Designing a minibinder against a ribonuclease P protein

A phenylalanine on a helix of the target reaches into a cluster of aromatic side chains on the binder, while nearby a strand from each protein pairs backbone to backbone. The target is the protein component of ribonuclease P, the enzyme that trims precursor tRNAs, from an unclassified gammaproteobacterium. Its partner is a 70-residue minibinder. All structures and binding outcomes here are computer predictions, not measurements.

Target sequence: MGKELTLSKNLRRKKLTKEMFGWSVFSVTSEVSVFFNTNNDNKNSILVSIPKKAVKEAHKRNLLRRKTKEVFRLNAKREKTIDYLVRFNKFAEGFEGSLEDFFKNV

Starting binder: QERIYIHEPGEYMQKVYFAGSSEIGAVIFLIKTFESFLEDAKEKGDKEFIELFEKKIKKYKKELIKLLAQ

Modelled complex:
Amino acid sequence: MGKELTLSKNLRRKKLTKEMFGWSVFSVTSEVSVFFNTNNDNKNSILVSIPKKAVKEAHKRNLLRRKTKEVFRLNAKREKTIDYLVRFNKFAEGFEGSLEDFFKNV
Amino acid sequence: QERIYIHEPGEYMQKVYFAGSSEIGAVIFLIKTFESFLEDAKEKGDKEFIELFEKKIKKYKKELIKLLAQ
């Protein structure tokens, strides 16, 4: 059988891996966290995780994804080579400023 | 965030950057986050992730009890 997919492939396919849950964790808010780890792929990457039970409406999940990816796109420094997993425990507002600061200072 | 708490890990605890300086708060935050992921894993029937999250939650709940007893 083939080997496990590499982390970069799993992130590209929006797939969680067990390794991610041992990464360093930044508390954006009490309901929003970032797991993160340096990679060897010479690029930044992001995966956004939103529970369907806690955020039942698809448009709200899509809003969170769009807002998060926009903050990442605008603020993650190109010279950093970090894999990010952003988790929302429930629908959240007002997280963008703290997330921006995290990307700028990591 | 003006303050970041770093829970300095042994080889078996992960680093947490938590606003404020409360070790108790950081552990509660981790437990809450892993409980959220556990719900997802249970809904999907993903046995490997259920086992992972239950183990992490158990570990950090023991740590929480220890910290509260101080």

That phenylalanine is target Phe21, surrounded by binder Phe34 and Phe37 from the first helix and Phe49, Leu52, Phe53 and Lys56 from the second. The binder's second strand pairs with target Val25 and Ser27, and binder Ser36 and Asp40 make polar contacts with target Arg87. Each trial makes changes to the best binder so far, called the reference, and is compared with it.

The first trial is Ser21→Ala + Ile65→Lys. Against the target, this variant is predicted to perform on par with the reference. Binder position 21 lies in a loop and position 65 in the second helix. Neither holds a lasting contact with the target before or after, which probably explains the indifference. The starting design remains the reference.

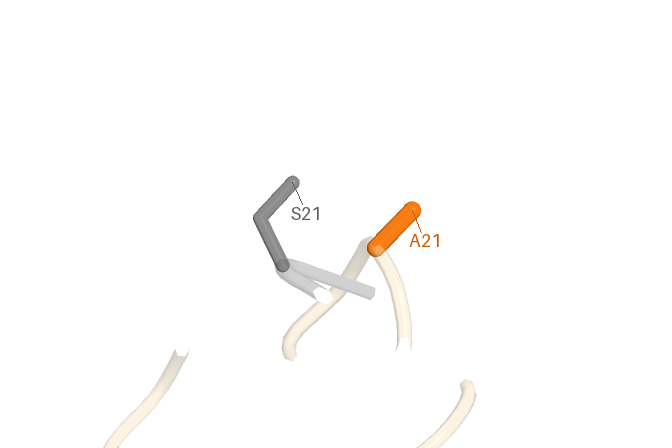
Ser21→Ala, with the old side chain gray and the new one orange; target residues, blue in close-ups, are too distant to appear here. These views use one predicted model apiece and draw its polar contacts as dashes; only those that persist from model to model count as bonds in the text.

Taken as a pair, Glu39→Asn + Phe49→Tyr appears to disfavor predicted binding strongly. Binder Glu39, in the first helix, only grazes target Lys53, whereas binder Phe49 lies against target Leu16, Thr17, Lys18 and Phe21. The variant cannot be placed reliably on the target. Burying a hydroxyl in a largely nonpolar patch may be costly, but the two changes cannot be separated. Both are discarded.

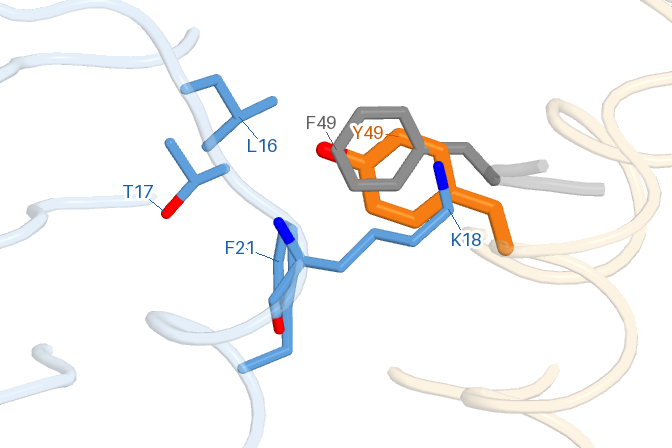
Phe49→Tyr beside target Leu16, Thr17, Lys18 and Phe21.

I'd call Phe53→Leu a loser for predicted binding, by a wide margin. Leucine in the second helix still touches target Phe21, as the ring did, but the binder shifts. Its Phe34 loses target Phe21, and its Phe29 slides from target Ser27 and Ser30 toward Glu31 and Val32. The larger ring may brace the aromatic cluster and so set the binder's position. Phe53 stays.

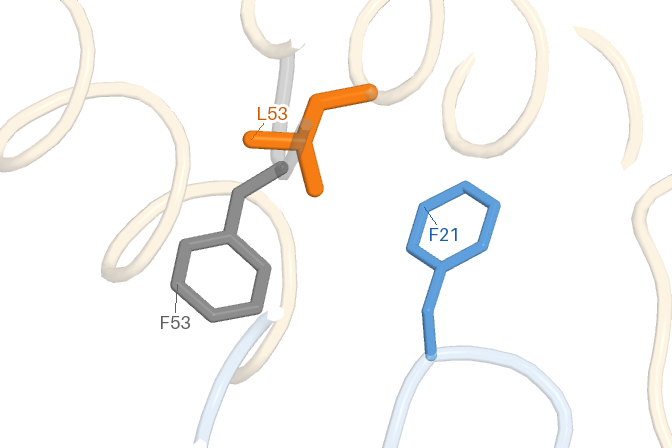
Phe53→Leu beside target Phe21.

The predicted effect of Gln14→Tyr + Phe49→Trp on binding is severely detrimental. In the reference, Gln14 on the second strand hydrogen-bonds to the backbone of target Phe21 and Trp23, and binder Phe49 also meets target Phe21. No trustworthy arrangement emerges for the variant. Both changes add bulk around the same target residue, so crowding is plausible, though neither can be blamed alone. Neither is kept.

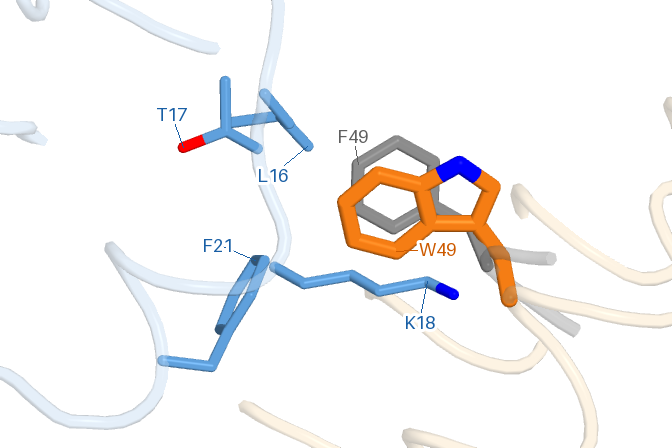
Phe49→Trp with target Leu16, Thr17, Lys18 and Phe21.

Engineered into the reference, Phe49→Leu + Leu52→Val is expected to loosen binding. These second-helix side chains stay nonpolar but shrink. Leu49 keeps target Leu16 and Phe21 while losing Thr17 and Lys18, and binder Val52 keeps target Lys18 while losing Phe21. The pair seems to cover this patch less completely, and it is set aside.

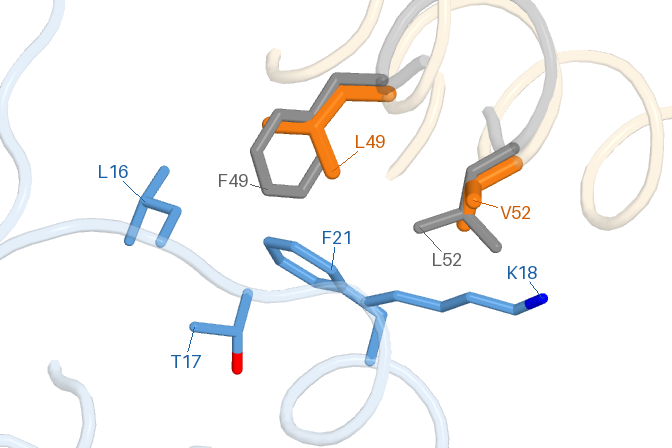
Phe49→Leu + Leu52→Val with target Leu16, Thr17, Lys18 and Phe21.

Phe49→Glu is predicted to give a far poorer binder than the reference. Here position 49 changes alone, and all that remains of its packing is a glancing touch on target Lys18. Binder Thr33 also loses target Phe35. A nearby lysine might seem to invite a negative charge, but a carboxylate apparently cannot replace a broad nonpolar surface. The reference stands.

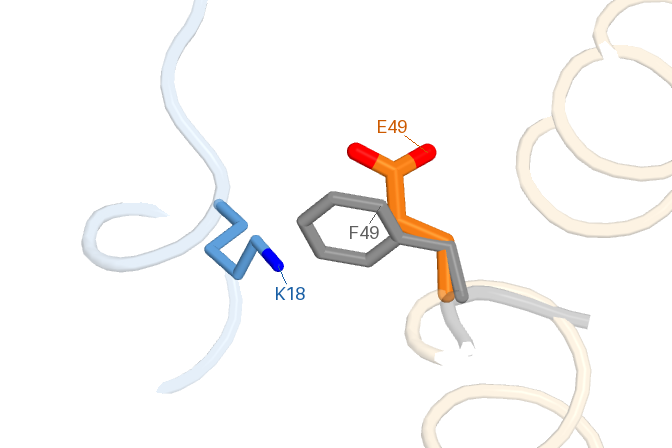
Phe49→Glu near target Lys18, with the old binder overlaid on the new pose.

Against the target, the Pro9→Val variant is predicted to perform better than the reference. Position 9 sits in the binder's first strand, where neither residue makes a sustained target contact, so the contacts do not explain the gain. Valine generally suits strands, whereas proline lacks a backbone amide hydrogen, so the benefit may come through the binder's own fold. This variant becomes the reference.

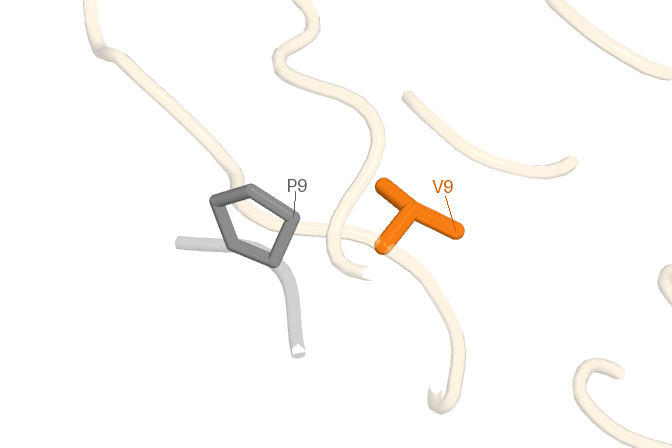
Pro9→Val, with the old binder overlaid on the new pose and no target residue near enough to draw.

Taken on its own, Thr33→Leu appears neutral for predicted binding. Threonine in the first helix rests against target Phe35, and leucine keeps that contact while also reaching target Ser33. Elsewhere, the salt bridge from binder Lys32 to target Glu31 disappears, along with some packing on target Ser27 and Asn89. Gains and losses may cancel, and Thr33 is retained.

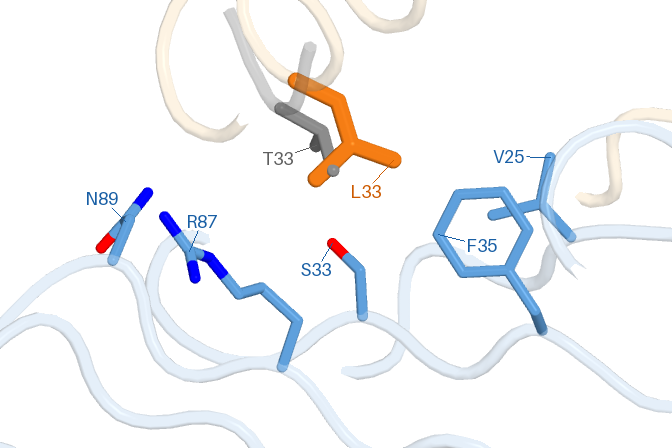
Thr33→Leu among target Val25, Ser33, Phe35, Arg87 and Asn89.

I'd call Gln14→Trp a heavy loser for modelled binding. Tryptophan lies against target Gly22, Trp23 and Val25, but gives up glutamine's hydrogen bonds to the backbone of target Phe21 and Trp23. Further along the strand, binder Tyr17 loses its backbone bond to target Ser27. Added surface seems a poor exchange for an amide that helps fasten the strand. Gln14 stays.

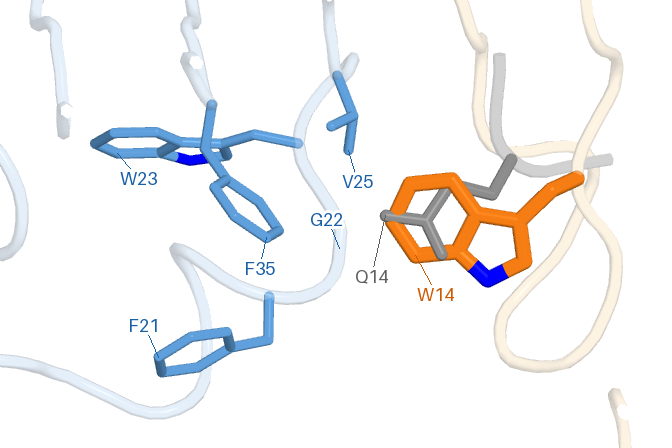
Gln14→Trp with target Phe21, Gly22, Trp23, Val25 and Phe35.

The computed effect of Ser36→Tyr on binding is strongly detrimental. Serine, in the first helix, hydrogen-bonds to target Arg87 and Asn89. Tyrosine instead touches target Ala54 and Asn89 and bonds to their backbones, abandoning Arg87. Both side chains carry a hydroxyl, but apparently the short one holds it where this site can best use it. The change is dropped.

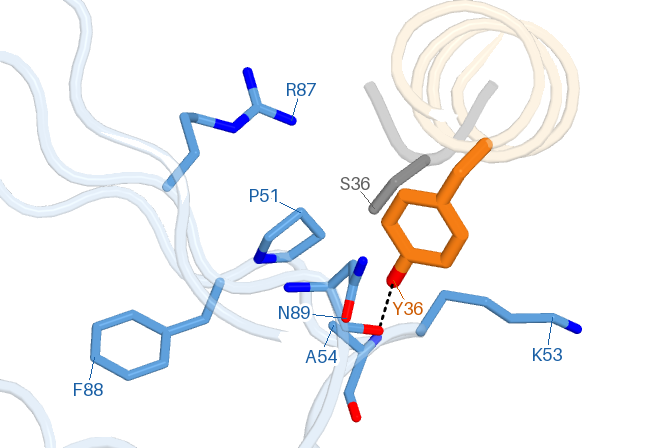
Ser36→Tyr among target residues including Ala54, Arg87 and Asn89.

Engineered into the reference, Phe37→Tyr is predicted to loosen binding greatly. This first-helix ring is enclosed by target Leu16, Phe21, Phe35, Ser49 and Arg87. With tyrosine there is no dependable model of the complex. Since the only addition is a hydroxyl, the pocket probably lacks either room or a hydrogen-bond partner for it. Phe37 is retained.

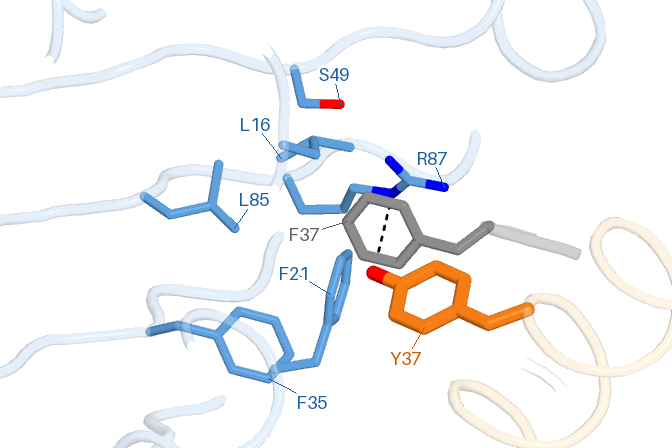
Phe37→Tyr with target Leu16, Phe21, Phe35, Ser49, Leu85 and Arg87.

Gln14→Phe is expected to make a much poorer binder than the reference. A phenyl ring cannot reproduce glutamine's hydrogen bonds to the target backbone, and it finds no stable target contact at all. Binder Ser36 also loses its hydrogen bond to target Asn89. Together with the tryptophan result, this suggests that the binder needs a slender polar side chain at position 14. Glutamine stays.

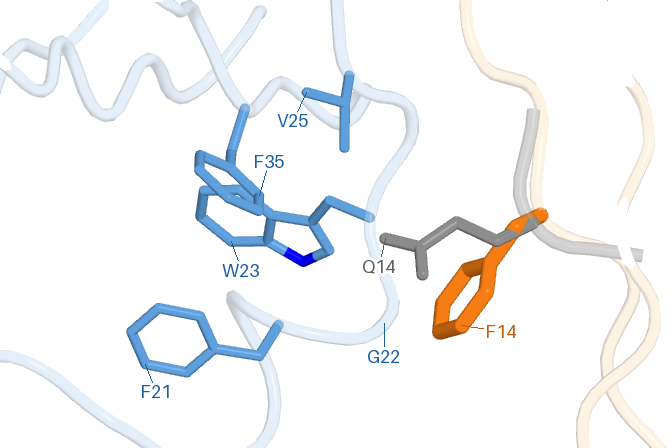
Gln14→Phe with target Phe21, Gly22, Trp23, Val25 and Phe35.

Against the target, the Tyr17→Arg variant is predicted to perform worse than the reference. The second strand keeps its backbone bonds to target Val25 and Ser27. However, tyrosine lies across target Val25, Phe26 and Phe36, while arginine keeps only Phe26. Aromatic packing appears to add something beyond strand pairing, and Tyr17 remains in the binder.

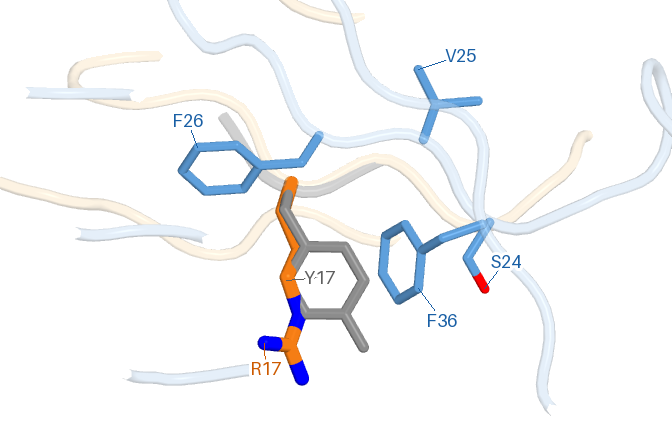
Tyr17→Arg beside target Ser24, Val25, Phe26 and Phe36.

Taken together, Met13→Glu + Ala19→Pro appears to favor predicted binding. Neither original residue has a persistent target contact. Glu13, in the second strand, now brushes target Gly22, and Pro19, in the loop after that strand, brushes target Ser27. Such light contacts explain little. Proline may stiffen the loop, and glutamate may suit a target rich in lysine and arginine, but neither can claim the credit alone. Both join Val9 in the new reference.

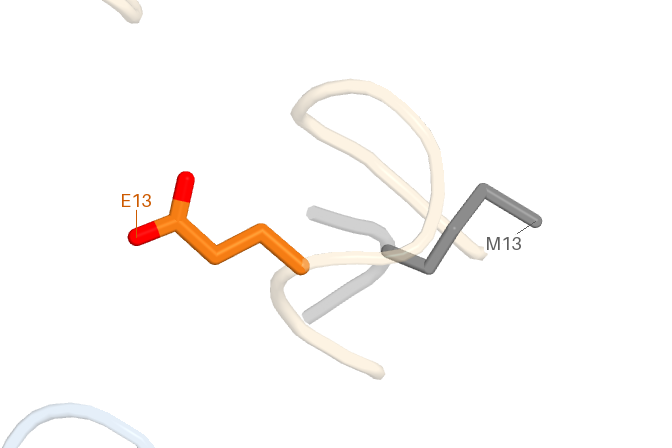
Met13→Glu, with no target residue close enough to be shown.

I'd call Phe18→Val + Gly20→Asn a loser for predicted binding. Position 18, at the end of the binder's second strand, touches target Ser27 with either side chain, and loop position 20 stays out of contact. Elsewhere, binder Ile4 loses target Phe26 and binder Phe37 loses target Leu16. The local contacts offer no explanation, although an altered loop shape is possible. The pair is not carried forward.

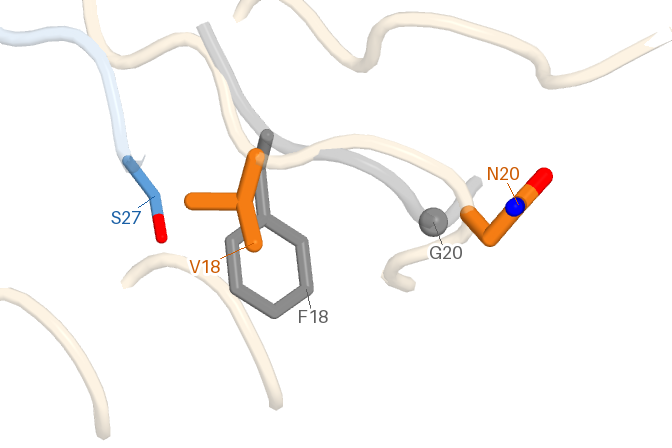
Phe18→Val + Gly20→Asn near target Ser27.

The modelled effect of Glu48→Ile on binding is sharply detrimental. In the current reference, this second-helix glutamate lies against target Lys18 and forms a salt bridge with it. Isoleucine keeps the touch but cannot pair with the charge, and the salt bridge from binder Asp40 to target Arg87 goes too. Charge pairing therefore seems to matter here, and Glu48 stays.

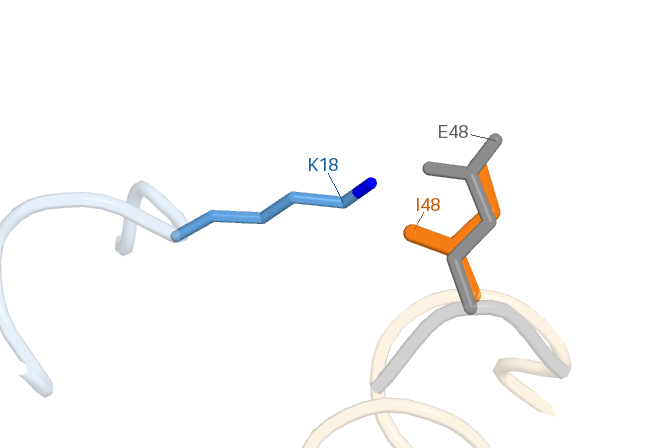
Glu48→Ile beside target Lys18.

Engineered into the reference, Phe49→Met is predicted to preserve binding. Methionine loses target Leu16 but still reaches Thr17, Lys18 and Phe21. A long, flexible nonpolar chain can apparently stand in for the ring, suggesting that fit and hydrophobicity matter more here than aromaticity. With no clear gain, the reference keeps Phe49.

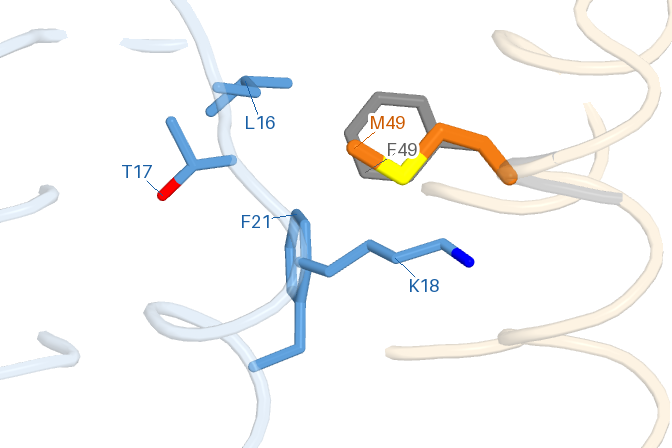
Phe49→Met with target Leu16, Thr17, Lys18 and Phe21.

Phe29→Tyr + Lys56→Arg is predicted to give a far poorer binder than the reference. In the first helix, Tyr29 stays against target Val25 and Ser27 and trades packing on target Ser33 for a hydrogen bond. In the second, Arg56 keeps lysine's bond to the backbone of target Phe21 but no longer lies against that residue. Binder Ile4, Gln14 and Phe18 also lose packing along the target strand. Either change could be responsible, and neither is kept.

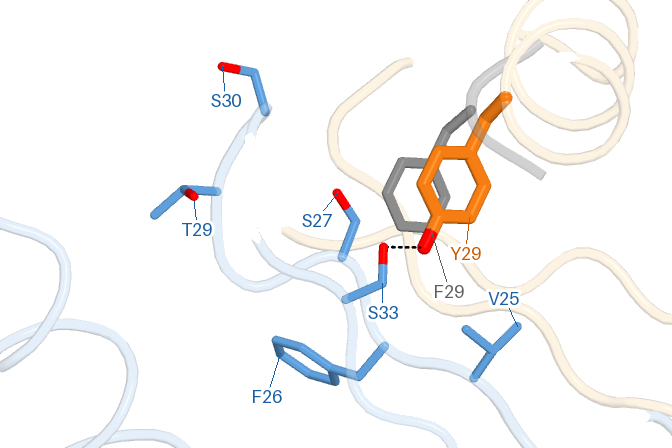
Phe29→Tyr among target residues including Val25, Ser27 and Ser33.

The best design overall carries Pro9→Val + Met13→Glu + Ala19→Pro. It is predicted to bind better than the starting design, and its interface is modelled with confidence.

Final binder: QERIYIHEVGEYEQKVYFPGSSEIGAVIFLIKTFESFLEDAKEKGDKEFIELFEKKIKKYKKELIKLLAQ

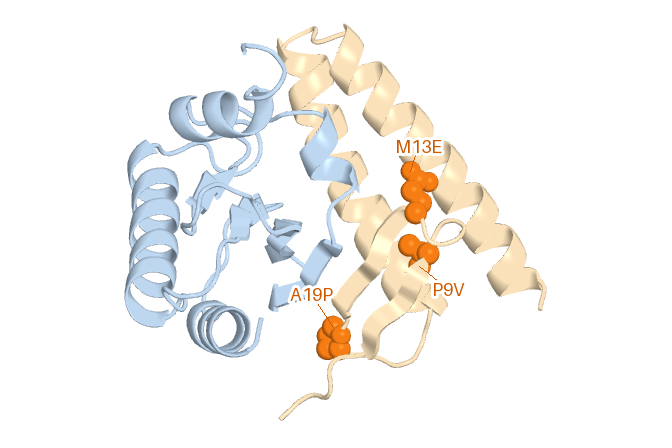
The final complex, with the target pale blue, the binder pale orange, and the side chains from Pro9→Val + Met13→Glu + Ala19→Pro as orange spheres.

For this target, the predictions favor a snug nonpolar enclosure around its Phe21, built from binder Phe34, Phe37, Phe49, Leu52 and Phe53. They prefer phenylalanine to tyrosine at binder position 37 and to leucine at 53. Position 49 accepts phenylalanine or methionine but not glutamate, while tyrosine, tryptophan and leucine there appear only in paired changes, all unfavorable. Along the binder's second strand, the predictions favor the amide of Gln14 for bonding to the target backbone and the ring of Tyr17 for covering target Phe26 and Phe36.

Around that core, they favor a small hydrogen-bonding residue at binder position 36 and an acid at 48 facing target Lys18, with binder Asp40, never varied, pairing with target Arg87. They argue against bulky aromatics at binder positions 14 and 36 and against exchanging the charge at 48 for a nonpolar group. The predicted gains come from keeping these contacts and adjusting strand and loop positions that touch the target lightly or not at all.